# Side-chain replacements in a minibinder against a transposase-like protein

The target is a transposase IS200-like domain-containing protein from Bdellovibrionales.

Target sequence: MKQTSLLPQPNLECGGSLKNTRKQQRTLSSKRPTHLVLKANRSTLFKNRDFIQRTMDRQARKFHHRILTSSIQKNHIHILIRFFDRASYIKFIRALTGLLARKLGRGLWKFRPFTKVLTWGRETWNVNNYIFKNEMEVFGIWSYQPRRRGASNPSQKR

Starting binder: DEDRRRLNEAAERWWRAFQAIMDGSDEEVEELEEELERIVREASRINPHFERVSRRRRGVVIDGVGSLRSYRELYRAQ

Predicted complex (target, then binder):
Amino acid sequence: MKQTSLLPQPNLECGGSLKNTRKQQRTLSSKRPTHLVLKANRSTLFKNRDFIQRTMDRQARKFHHRILTSSIQKNHIHILIRFFDRASYIKFIRALTGLLARKLGRGLWKFRPFTKVLTWGRETWNVNNYIFKNEMEVFGIWSYQPRRRGASNPSQKR
Amino acid sequence: DEDRRRLNEAAERWWRAFQAIMDGSDEEVEELEEELERIVREASRINPHFERVSRRRRGVVIDGVGSLRSYRELYRAQ
Repeated sequence: MKQTSLLPQPNLECGGSLKNTRKQQRTLSSKRPTHLVLKANRSTLFKNRDFIQRTMDRQARKFHHRILTSSIQKNHIHILIRFFDRASYIKFIRALTGLLARKLGRGLWKFRPFTKVLTWGRETWNVNNYIFKNEMEVFGIWSYQPRRRGASNPSQKR
Repeated sequence: DEDRRRLNEAAERWWRAFQAIMDGSDEEVEELEEELERIVREASRINPHFERVSRRRRGVVIDGVGSLRSYRELYRAQ
């Protein structure tokens, strides 16, 4: 490991399509919510949303995490969640991604899980709003328009 | 078509009203919450998922901080 403990702290994002984050220990918090994103290579998630939702809920309960809200899109999942601790996070993410890949086909996941630890207040509010818009869009309620004021998700690049 | 347009308008109205809660006066919040409930009732007749999505969003506020008032205070302090 490089001597990087003196880098500006904290680096609250990890995984997903972010380059060079694979070599860092993932920043986690048991007190702040986390924006978790799982991105698939296929657009099969929404049509399997009932199975996916049940699996997410079951695994979160098993490992003592609290899902605050979520949205299952066609090829990715947004989850706003409080993790219990690092060991339980590791078990949760391995179980969840594995169970979903077993059901939906090998090679399901495009990237490692993306996580960003959020502040309560503004960051959580913004991510909650973003997840709301995504949920409305996938159910055909809202024609999402990127770049509208307050619509962007600063914690995730697409 | 017309239902998609009405839902899109409802979602935009809901979004704007909900954002105003965070920055509004305490008097405005009461009126805005009533407006939010009206929007949800109208839109849910067309698409029942509207009410579920709206409720999940409010749950984040309550589960995290205990109340909308406390969340507004935390939000505004940042």

All structures and binding effects here are inferred by computation, not observed in experiments.

## Candidate 1: E to W at position 12

Replacing the binder's E12 with W is predicted to leave the complex about as stable as before. Either side chain rests against target W142 from helix 1, so the larger ring finds no new partner. The starting design remains the incumbent, the best so far.

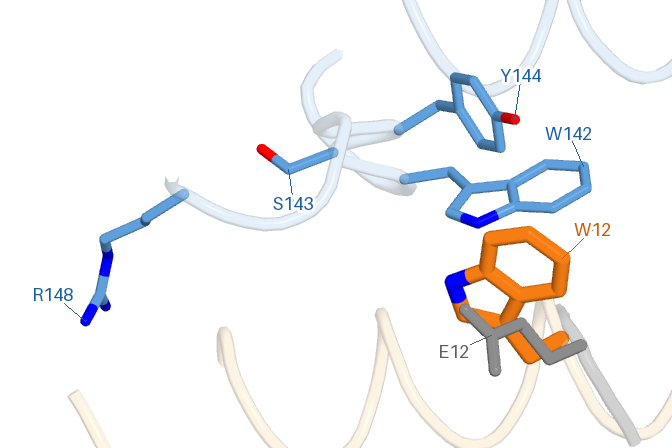
E to W at position 12 near target W142 and R148, with the old side chain gray, the new one orange and target residues blue. In every panel, a dashed line is a polar contact in that particular model; only those that persist from model to model count as bonds in the text.

## Candidate 2: L to Q at position 7, Y to H at position 71

Together, Q7 and H71 are predicted to destabilize the complex. Binder Q7 still touches target I141 and adds a hydrogen bond to the G140 backbone. In helix 4, H71 keeps tyrosine's bond to the target's G121 backbone but loses the one to W125, along with packing against both. That loss may outweigh the gain, though neither replacement is tested alone.

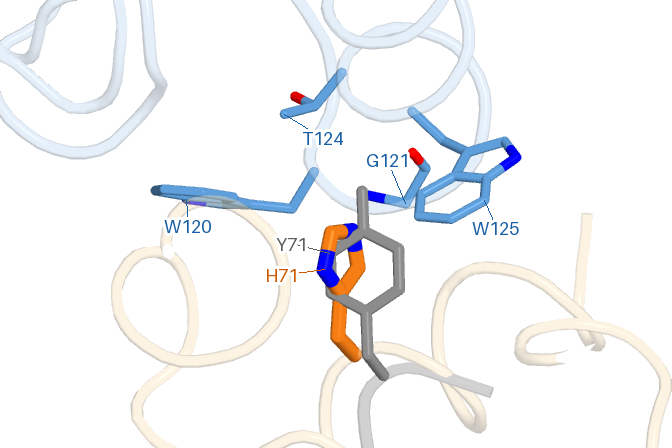
Y to H at position 71, with target G121 and W125.

## Candidate 3: Q to M at position 19, V to I at position 60

With M19 and I60, predicted stability is essentially unchanged, and the incumbent stays. Binder M19 trades a hydrogen bond to target N129 for simple packing and leaves W125. In helix 3, I60 exchanges target T69 for T124 while keeping L68, L80 and N128.

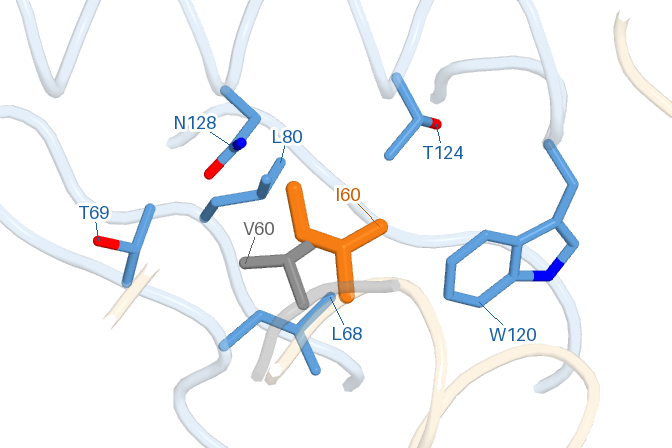
V to I at position 60 among target L68, T69, L80, T124 and N128.

## Candidate 4: R to F at position 4, N to F at position 47

Phenylalanines at 4 and 47 are predicted to stabilize the complex, and both pass into a new incumbent. Binder R4 only grazes the target, whereas F4 settles against its I141. In a binder loop, F47 keeps asparagine's contact with target I141 and adds F139. Nonpolar rings plausibly cover this hydrophobic patch better than polar side chains do, although this candidate cannot apportion the benefit.

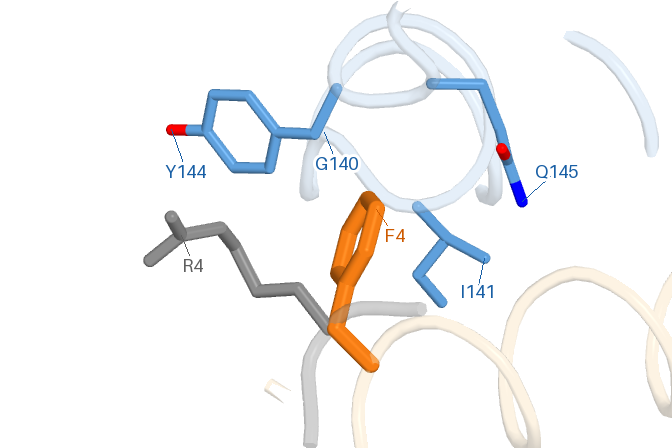
R to F at position 4, beside target G140 and I141.

## Candidate 5: F to K at position 47, A to I at position 77

Introducing K47 and I77 is predicted to destabilize the complex severely. Binder K47 hydrogen-bonds to the backbone of target F139 but no longer packs against that residue. Position 77 makes no lasting contact in either form. Losing the ring is the likelier cause, though an indirect effect of I77 remains possible.

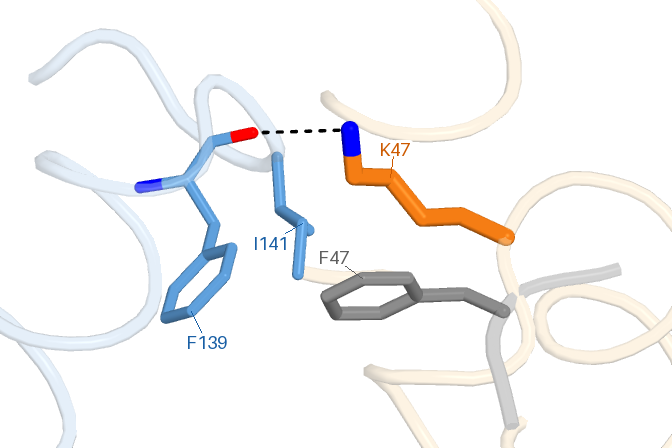
F to K at position 47, with target F139 and I141.

## Candidate 6: W to K at position 15, F to I at position 18

A large destabilization is predicted for K15 with I18. Binder W15 spans target N129, F132, K133 and W142, of which lysine retains only W142. Binder I18 still meets target W125. Removing the broad tryptophan ring from helix 1 probably matters most, but the effects are not separated.

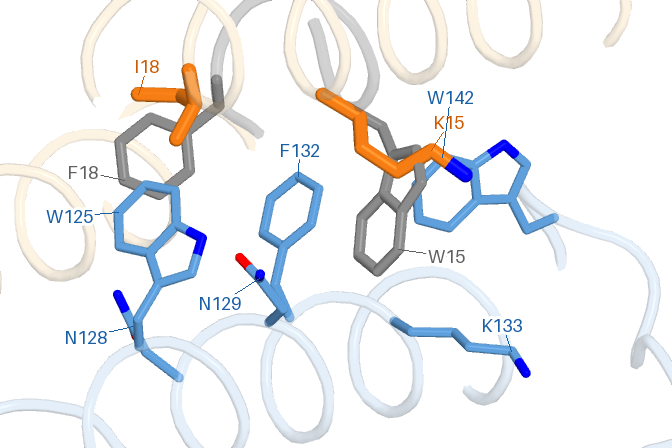
W to K at position 15 and F to I at position 18, facing target W125, F132 and W142.

## Candidate 7: L to R at position 74

Arginine at 74 is predicted to make little difference to stability and is not kept. Binder L74 lies against target W120 and G121, while R74 holds only W120. Its long hydrocarbon stem may stand in for leucine against the ring.

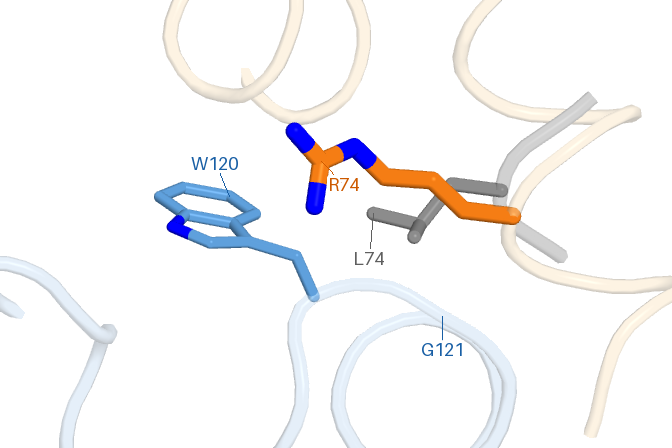
L to R at position 74, beside target W120 and G121.

## Candidate 8: R to K at position 57

Lysine at 57 is predicted to stabilize the complex, making this candidate the incumbent. In helix 3, R57 hydrogen-bonds to target T69 and the backbones of N128 and I131. K57 gives up T69 and I131, keeps the N128 backbone bond and F132 packing, and gains a bond to target N129. Its own backbone also bonds to N128. The slimmer side chain, still positive, may fit this stretch of target helix more comfortably.

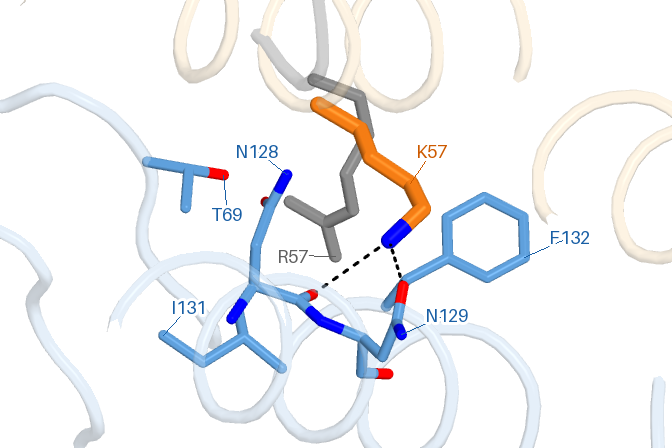
R to K at position 57, with target T69, N128, N129, I131 and F132.

## Candidate 9: L to Y at position 7

Tyrosine at 7 is predicted to destabilize the complex sharply. Binder L7 sits against target I141, but Y7 loses that contact and only brushes M136. The longer, rigid ring apparently cannot use the space that leucine fills.

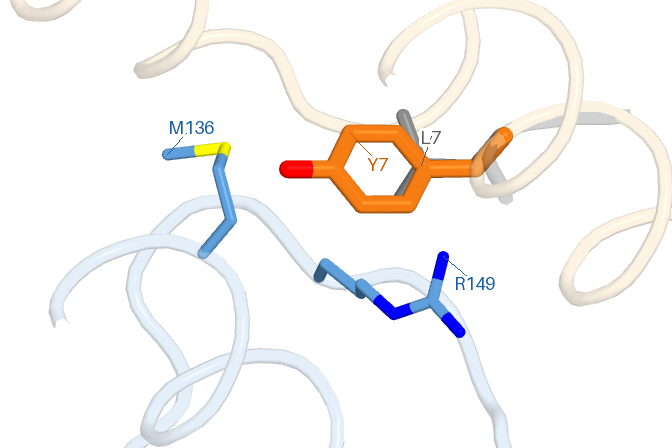
L to Y at position 7 near target M136 and R149, with the old binder laid onto the new pose.

## Candidate 10: H to Y at position 49, L to D at position 74

The pairing of Y49 and D74 is predicted to destabilize the complex greatly. Binder Y49 preserves histidine's hydrogen bond to target E135 and its contact with F139. Binder D74, however, loses target W120 and scarcely reaches G121. Suspicion falls on the short, charged aspartate, a poor partner for a ring face, though Y49 may contribute.

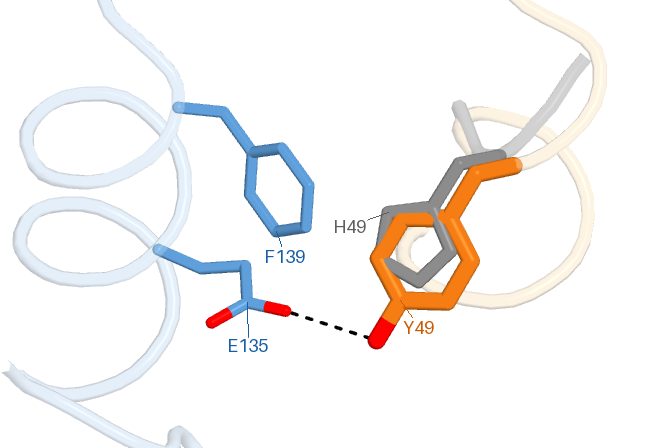
H to Y at position 49, with target E135 and F139.

## Candidate 11: V to I at position 60

On its own, I60 is predicted to destabilize the complex. It touches the same target residues as valine (L68, T69, L80 and N128), so its contacts do not explain the result. Farther away, binder Y71 loses target W120. The neutral outcome of candidate 3 involves an accompanying replacement and an earlier incumbent, so context may matter.

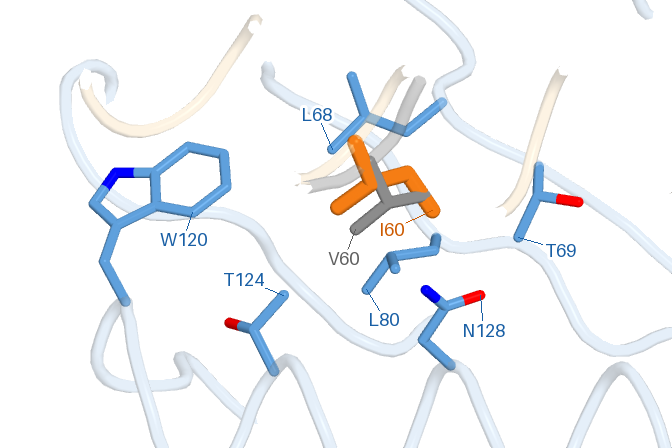
V to I at position 60, surrounded by target L68, T69, L80 and N128.

## Candidate 12: L to P at position 74

Proline at 74 is predicted to destabilize the complex severely. Leucine contacts target W120 and G121, but the variant cannot be placed reliably, so its contacts are unknown. Proline lacks the backbone hydrogen that a helix needs and may distort helix 4.

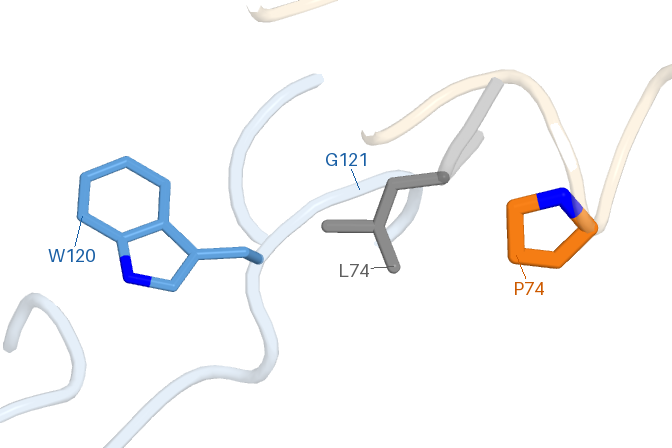
L to P at position 74 near target W120 and G121, with the variant laid onto the incumbent's pose.

## Candidate 13: F to I at position 47, L to F at position 74

With I47 and F74, the prediction is a far less stable complex. The replacements alter residues facing both ends of the target site, F139 and I141 at one and W120 and G121 at the other. No trustworthy arrangement emerges to show which is responsible. Staying hydrophobic is evidently not enough.

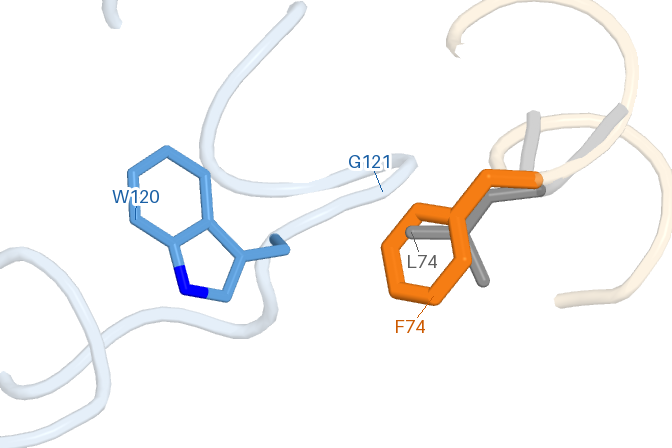
L to F at position 74, with target W120 and G121.

## Candidate 14: F to Y at position 47

Tyrosine at 47 is predicted to destabilize the complex strongly. Like phenylalanine, it lies against target F139 and I141, so those contacts leave the penalty unexplained. The added hydroxyl may be costly to bury or may shift its neighbours, as binder F50 loses target F132.

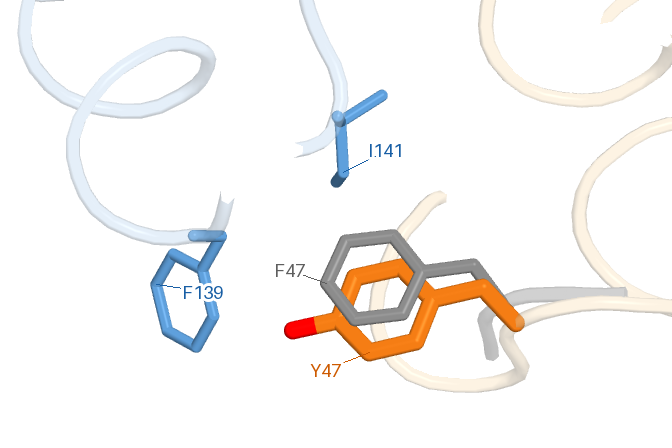
F to Y at position 47, beside target F139 and I141.

## Candidate 15: F to Y at position 47, Y to E at position 75

Combining Y47 with E75 is predicted to destabilize the complex greatly, and the binder's placement becomes uncertain. The incumbent's Y75 rests on target G121, R122 and W125 and hydrogen-bonds to R122. Glutamate is unlikely to reproduce that packing, but Y47 alone is already very costly, so the share due to E75 is unknown.

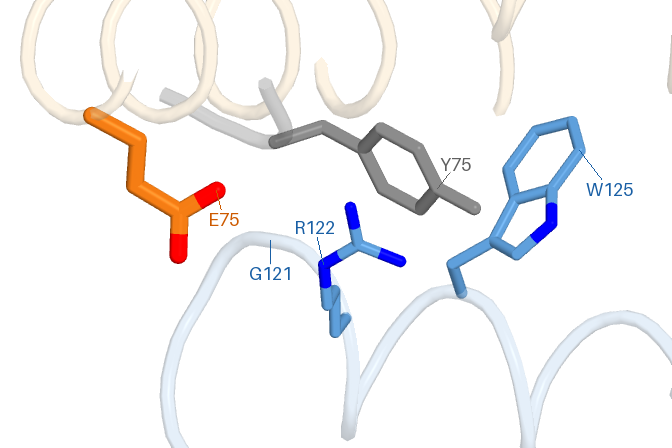
Y to E at position 75 near target G121, R122 and W125, with the variant laid onto the incumbent's pose.

## Candidate 16: V to F at position 53

A steep loss of stability is predicted for phenylalanine at 53. Binder V53 fits against target F132 and E135, whereas F53 leaves F132 and reaches M136 and F139. Nearby, binder K57 loses its hydrogen bonds to target N129 and the N128 backbone, suggesting that the extra bulk disturbs how helix 3 sits.

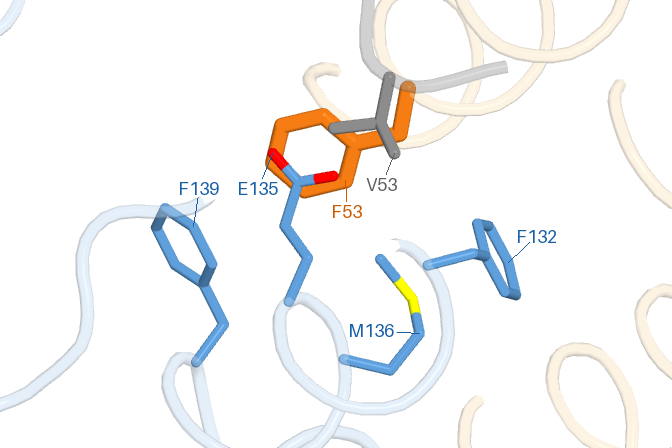
V to F at position 53, with target F132, E135, M136 and F139.

## Candidate 17: F to Y at position 4

Tyrosine at 4 is predicted to destabilize the complex. Binder F4 leans on target I141, while Y4 merely skims G140. The hydroxyl may favor water and draw the ring away from its nonpolar partner.

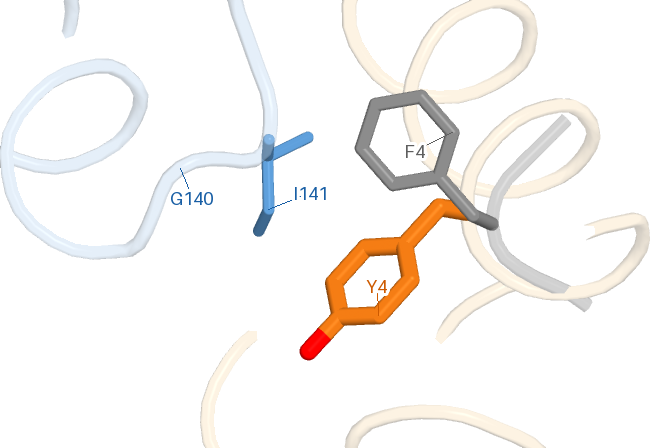
F to Y at position 4, near target G140 and I141.

## The final incumbent

Candidate 8 is the best overall, with a predicted complex far more stable than the starting one. It carries R to F at position 4, N to F at position 47 and R to K at position 57.

Final binder: DEDFRRLNEAAERWWRAFQAIMDGSDEEVEELEEELERIVREASRIFPHFERVSRRKRGVVIDGVGSLRSYRELYRAQ

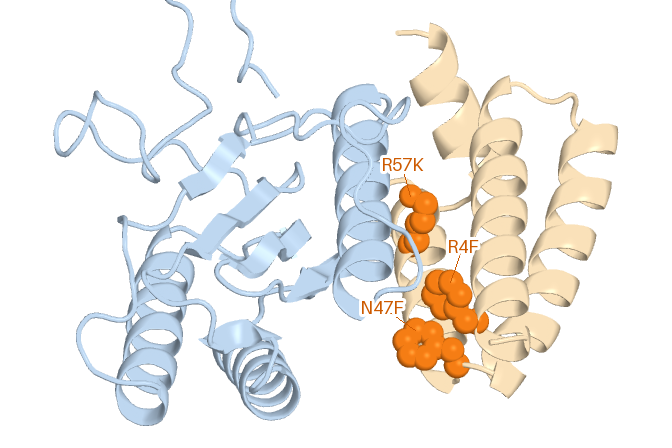
The whole final complex, with the target pale blue, the binder pale orange and side chains that differ from the start as orange spheres.

## What this target wants from a binder

The predictions favor nonpolar cover for target F139 and I141, supplied by binder F4, L7 and F47. Tyrosine is disfavored at each of these positions.

In the middle of the site, they favor keeping the broad binder W15 against target F132 and W142, and compact valines at 53 and 60. At 57, they prefer lysine, hydrogen-bonded to target N128 and N129, over arginine.

Around target W120, G121, R122 and W125, the favored design uses binder Y71 and Y75 for both packing and hydrogen bonds, although these are only tested in paired replacements. Binder position 74 suits leucine and tolerates arginine, both of which reach target W120.

The predictions argue against proline at 74 and extra bulk at 53. Less directly, paired replacements also warn against lysine at 15 or 47 and aspartate at 74, each of which puts a charge where a nonpolar side chain covers the target.